Researcher: The target is a Heliobacterium homolog of stage 0 sporulation protein A.

Target sequence: MGTSSDKKSENGKTIIQTDNSSVTVLLVEDNLMNQKLMKILLNKLGYKVDCVNNGLESLTAVTEHQYSLILMDIQMPIMDGLEATRNIRKNEHQYVKNTPIIAVSANRMDEYRDRCFAAGMNDYISKPIEIDELKTKLNYFLSKNCA

Starting binder, a 66-residue minibinder: SPKEKLAEAIKEIKEILKENGAEDSEIVKEFIEVLEEALEMPPDDVDQMISNMKSFLKLILEELQQ

This is the structural model for those sequences.
């Protein structure tokens, strides 16, 4: 009888409902107002969001919480998004190492695109952000990585 | 002044939101609250903040059109 609390109505529905759980996005952004604005938008789209101020803080955050995706601004003080990504990809834990990372960068996209992918980022959004592109890319990575 | 420049930008954004029939949506109310927080504690780079606000206005209007 596998009827446990993780199967609150266990009759042949063996299942652990909470496993599929909340999707939490890590937003790495050095501008506080941009953090607040982006959090509003992402919450409207249905995501929980944690924010950190730079690449160094993102390294700490991923050791403390499992994120389904990281939105990583590239140009930041202290540690930029490329360096942060390289360090995340070296993490011992496969969940952290393999977390989807979407770069967010200003108008120098062509100069940084190849470097973003070489650092281990999974995709790239240039500023100004367009809502359809954001939604499409979030859905793509989050629908596949929630397992 | 930087604060007056920011206040005028916020007023313009509010007018645009009203002209688009958007002022009652929850995302817009939250957006306006953040804008008014910025006015109480103006950032060091007001021009960059205004640019960010206008970019987010575009995102909000695009989301509301869907």
């Amino acid at each position: 009888m596998g009827t446990s609390s993780d199967k609150k109505s266990e009759n042949g529905k063996t299942i652990i409902q909470t496993d599929n759980s909340s999707v939490t996005v890590l937003l790495v952004e050095d501008n506080l107002m941009n953090q607040k604005l982006m959090k509003i938008l992402l919450n409207k789209l249905g995501y929980k969001v944690d924010c950190v101020n730079n690449g160094l803080e993102s390294l700490t955050a991923v050791t403390e919480h499992q994120y389904s995706l990281i939105l990583m601004d590239i140009q930041m003080p202290i540690m930029d998004g490329l360096e942060a990504t390289r360090n995340i990809r070296k993490n011992e834990h496969q969940y952290v190492k393999n977390t989807p990372i979407i770069a967010v960068s200003a108008n120098r996209m062509d100069e940084y695109r190849d470097r973003c992918f070489a650092a281990g980022m999974n995709d790239y959004i240039s500023k100004p952000i367009e809502i359809d592109e954001l939604k499409t890319k979030l859905n793509y990575f989050l629908s596949k990585n929630c397992a | 002044s930087p604060k007056e420049k920011l206040a005028e930008a916020i007023k313009e954004i509010k007018e645009i939101l009203k002209e688009n029939g958007a002022e009652d949506s929850e995302i817009v109310k939250e957006f306006i609250e953040v804008l008014e927080e910025a006015l109480e504690m103006p950032p060091d780079d007001v021009d960059q903040m205004i640019s960010n606000m206008k970019s987010f206005l575009k995102l909000i209007l695009e989301e509301l059109q869907q």

What is the site like?

Modeller: The target's helices present hydrophobic M33, L37, I40, L41, L45 and I131 among polar N34, K36, K44, D132 and K135, beside a loop spanning P128 to E130. Binder helices 2 and 3 face them. All structures and binding effects here are computed, not measured.

Researcher: One mutant combines E30Q, V34P and F56Y. Binder E30 touches target I40, V34 touches K36 and L37, and F56 touches L37 and L41. Is it predicted to attach better?

Modeller: No, far less well, with no reliable pose. Proline probably disrupts helix 2, though the swaps aren't separable.

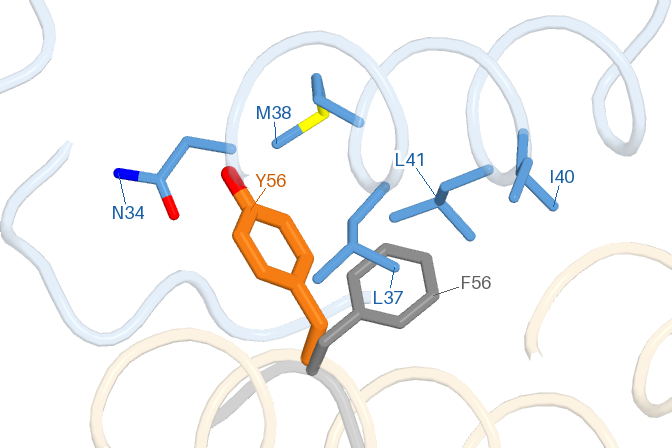
F56Y near target L37, I40 and L41, with the old side chain gray, the new orange and target residues blue. Only one of the repeated predictions is pictured each time, with dashes for its possible hydrogen bonds; the text goes by what most predictions agree on, which may be fewer bonds.

Researcher: Binder E37 forms a salt bridge with target K36. Is E37F expected to enhance or reduce affinity?

Modeller: To reduce it. The ring meets target L32 and K36 but cannot pair charges, which may explain it. Binder L59 and E62 also lose contacts.

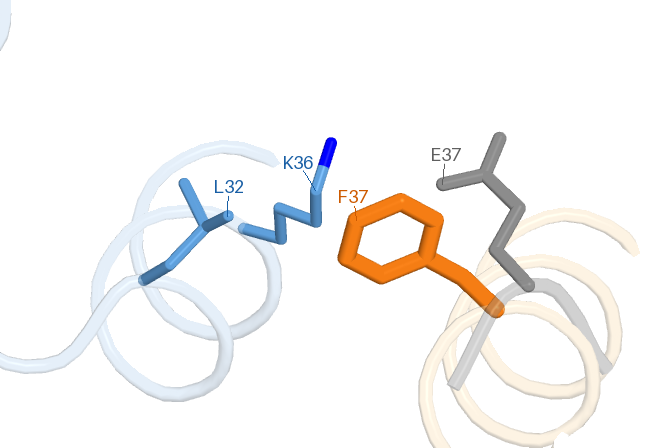
E37F with target L32 and K36.

Researcher: Binder F31 rests against target L37. Should F31L count as a predicted gain?

Modeller: No, a large loss, leaving no dependable pose. Leucine is also hydrophobic, so the ring's size or shape presumably matters.

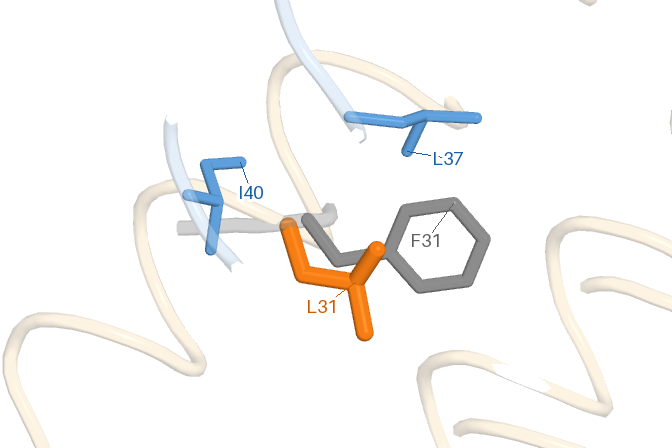
F31L with target L37 and I40.

Researcher: Binder E62 touches target I131 and hydrogen-bonds to its backbone. With E62R, which way would modelled binding move?

Modeller: Probably nowhere. Arginine trades those contacts for a salt bridge with target E130, apparently an even exchange.

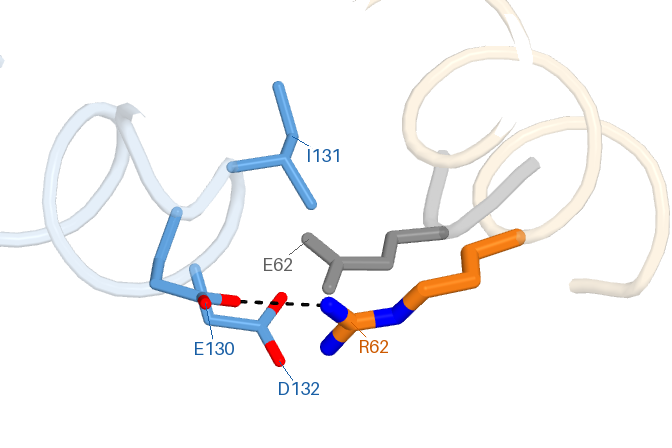
E62R with target E130, I131 and D132.

Researcher: Binder S55, in helix 3, only grazes target P128. Does S55E strengthen predicted binding?

Modeller: Yes, and it becomes the running best. The longer side chain settles against P128, likely giving better purchase on the loop.

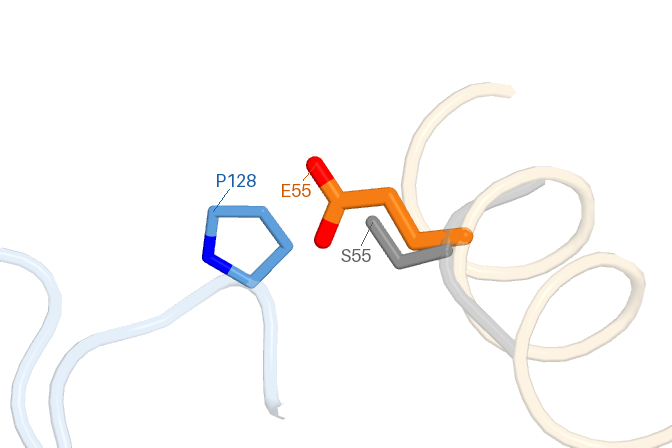
S55E with target P128.

Researcher: Binder L59 contacts target L41, I129, E130 and I131. Would L59N be expected to outcompete the running best?

Modeller: Plausibly yes, so it is carried forward. Asparagine still touches I131 and hydrogen-bonds to the backbone of I129 and I131. Its amide seems to satisfy backbone groups that leucine can only cover.

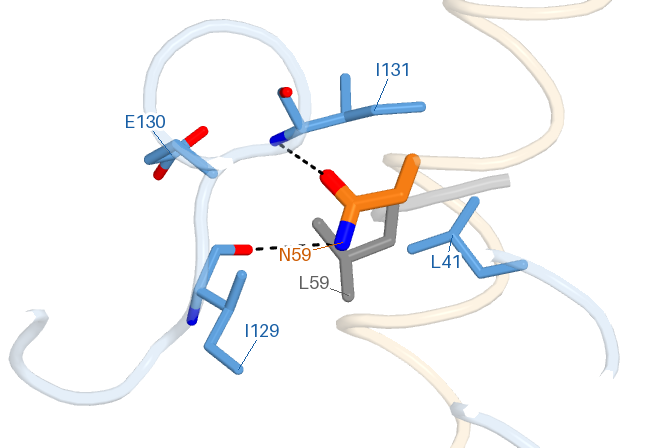
L59N with target L41, I129, E130 and I131.

Researcher: Take A38L, M53I and E62V together. Binder A38 skims target M33, M53 leans on it, and E62 touches I131 near the like-charged E130. Is attachment predicted to improve?

Modeller: No, it is about as before, so none is kept. L38 gains contact with M33, I53 leaves it and merely brushes L37, and V62 stays on I131. Gains and losses may cancel.

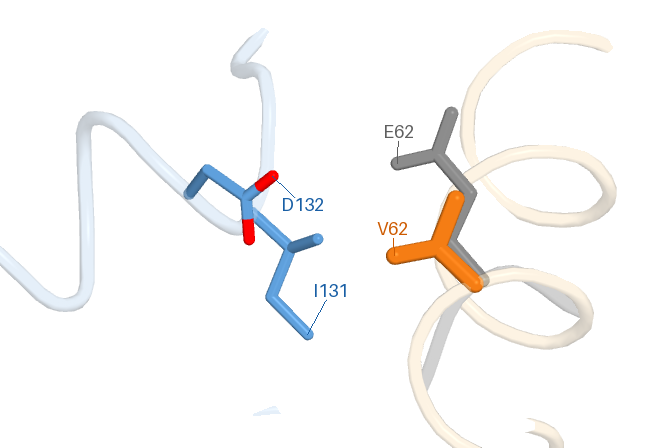
E62V with target I131 and D132.

Researcher: Binder N52 hydrogen-bonds to target N34. What is N52V expected to do to affinity?

Modeller: Reduce it sharply. Valine touches target L37 but cannot make that bond, and binder N59 loses its backbone bonds too. N52 may help hold helix 3 in register.

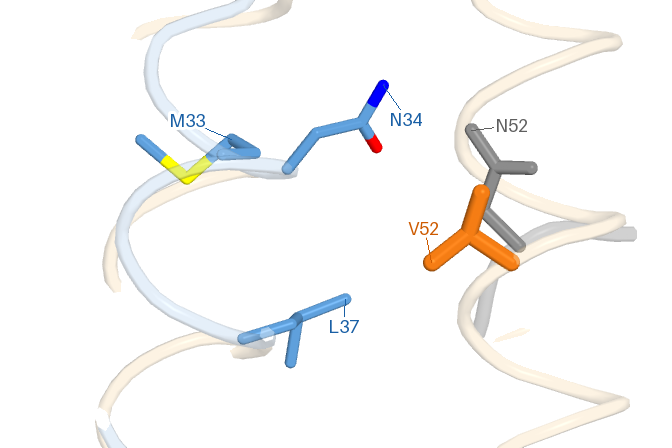
N52V with target M33, N34 and L37.

Researcher: Consider E30F, V34A and A38R, in helix 2. The old residues touch target I40, K36 with L37, and, faintly, M33. Is this mutant a predicted gain?

Modeller: No, it loses heavily and has no credible pose. Alanine could leave a gap, or the bulkier newcomers could crowd the interface; no single swap can be blamed.

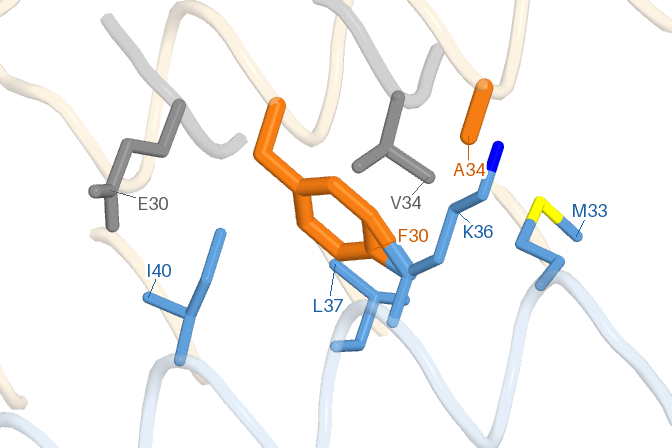
V34A and E30F with target M33, K36, L37 and I40.

Researcher: Binder M49 touches target M33, F56 covers L37, I40 and L41, and N59 bonds to the I129 and I131 backbone. Where would M49K, F56L and N59L together move modelled binding?

Modeller: Far downward, most likely, and the pose shifts. K49 still meets M33, but L56 loses L37, and L59 lies against K44, without the backbone bonds. Weakening several anchors at once probably lets the binder slide.

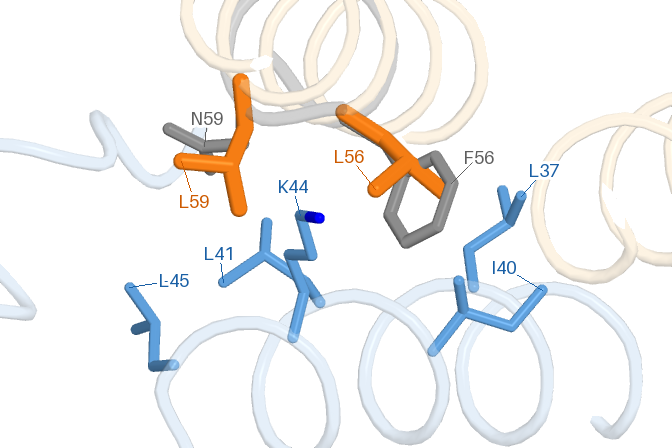
F56L and N59L, with the old binder laid onto the new pose, near target L37, I40, L41, K44 and L45.

Researcher: Binder E15, in helix 1, has no lasting target contact. Does E15R strengthen predicted binding?

Modeller: No, it stays about the same. Arginine makes no lasting contact either, which probably explains the indifference.

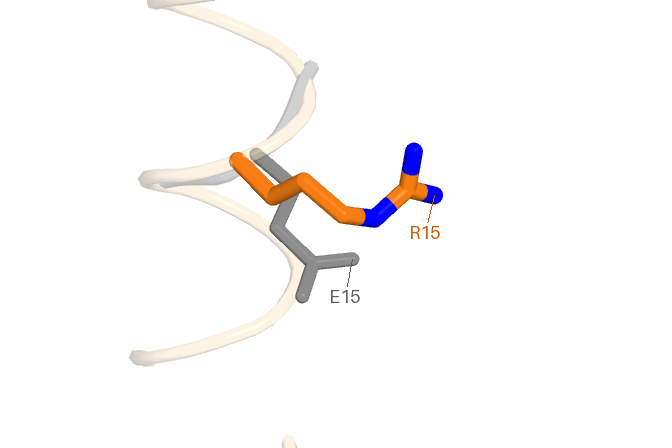
E15R, with no target residue close enough to draw.

Researcher: Now I27S, K54R and E62I. Binder I27 touches target I40 and K44, K54 touches nothing consistently, and E62 sits against I131, near E130. Would this mutant be expected to outcompete the running best?

Modeller: Plausibly yes, and all three are kept. S27 retains only K44, R54 stays clear of the target, and I62 rests on I131. Binder N59 also reaches L41, and E63 reaches L45. Removing repulsion from E130 might help, but the mutant containing E62V was neutral, and no swap is isolated.

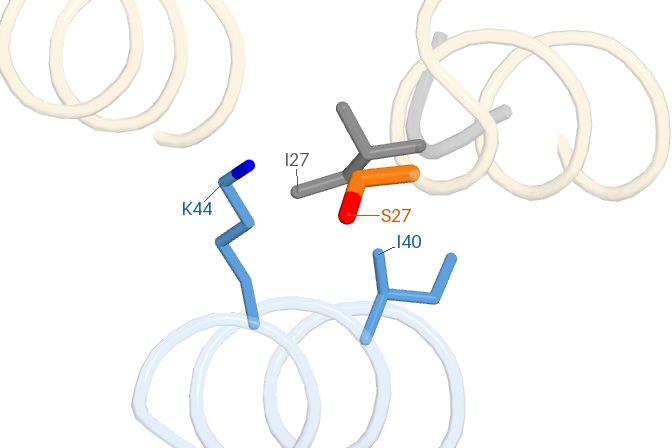
I27S with target I40 and K44.

Researcher: Binder E55 lies against target P128 and by now hydrogen-bonds to the I129 backbone. Is E55M predicted to attach better?

Modeller: No, less well. Methionine keeps the P128 contact but loses the bond, suggesting that the polar tip matters as well as length.

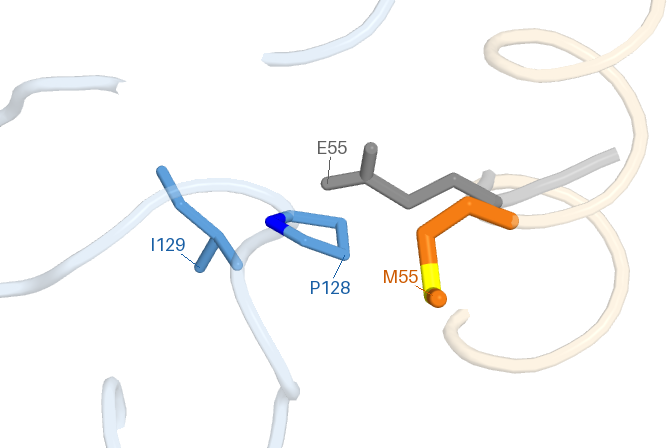
E55M with target P128 and I129.

Researcher: Binder N59 touches target L41 and I131 while bonding to the I129 and I131 backbone. Is N59Y expected to raise or lower affinity?

Modeller: Lower it greatly. Tyrosine touches L41, K44 and I131, but the backbone bonds vanish, and binder F56, I62 and E63 lose contacts. The ring is probably too bulky here.

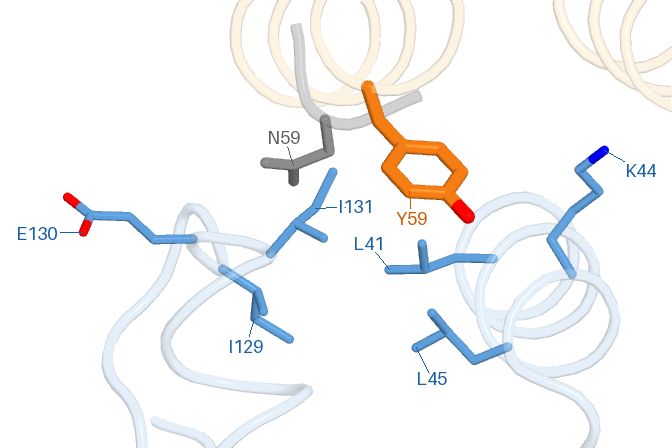
N59Y with target L41, K44, L45, I129, E130 and I131.

Researcher: What about M49Q, I60K and E63A? Binder M49 touches target M33, I60 grazes L41 and K44, and E63 touches K44 and L45 and pairs with K135. Is that a predicted gain?

Modeller: No, a severe loss, with no trustworthy pose. Removing the salt bridge and adding lysine near target K44 could both hurt, but their shares, and that of M49Q, are unknown.

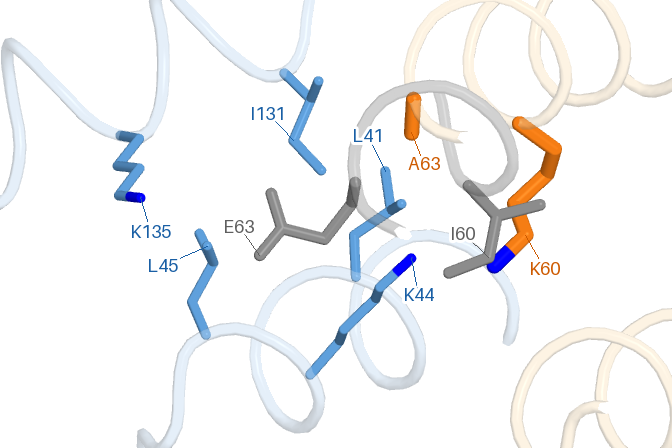
E63A and I60K with target L41, K44, L45, I131 and K135.

Researcher: Binder L35, in helix 2, makes no persistent target contact. Which way would L35V move modelled binding?

Modeller: It probably stays flat, so the running best stands. Valine also stays off the target. Binder N52 now touches N34 without a hydrogen bond, so losing that bond may not wholly explain N52V.

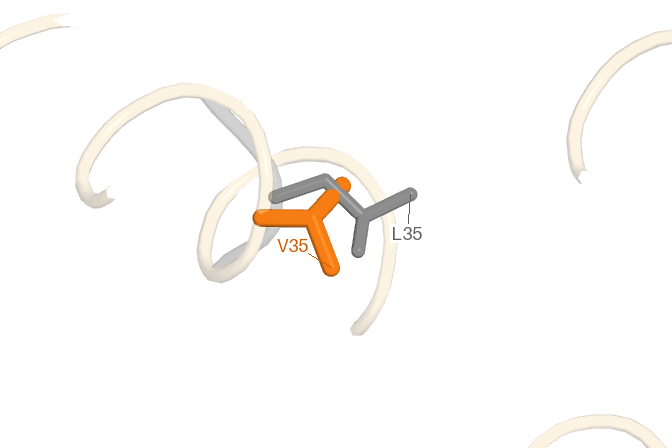
L35V, with no target residue near enough to show.

Researcher: Which design is best overall?

Modeller: The one carrying I27S, K54R, S55E, L59N and E62I. It is predicted to bind far better than the start, with a confidently modelled interface.

Final sequence: SPKEKLAEAIKEIKEILKENGAEDSESVKEFIEVLEEALEMPPDDVDQMISNMREFLKNILIELQQ

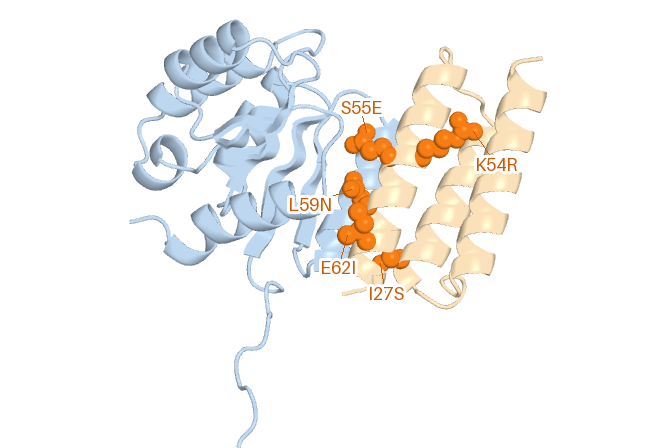
The final complex, target pale blue and binder pale orange, with side chains that differ from the start as orange spheres.

Researcher: What does this target want from a binder?

Modeller: The predictions favor a hydrophobic center with well-placed polar partners around it. Binder F31, V34 and F56 cover target L37 and its neighbors, and M49 meets M33, though only F31 is changed on its own. Glutamate at 55 and asparagine at 59 engage the backbone around I129 and I131, and asparagine at 52 faces N34. Acidic side chains at 37 and 63 pair with target K36 and K135. Position 62 is more permissive, with isoleucine against I131 in the best design.

They disfavor shrinking F31 to leucine, a bulky ring at 59, and hydrophobic replacements for E37, N52 or E55. Proline within helix 2 also looks risky, while the swaps at 15 and 35, off the interface, offer no predicted gain.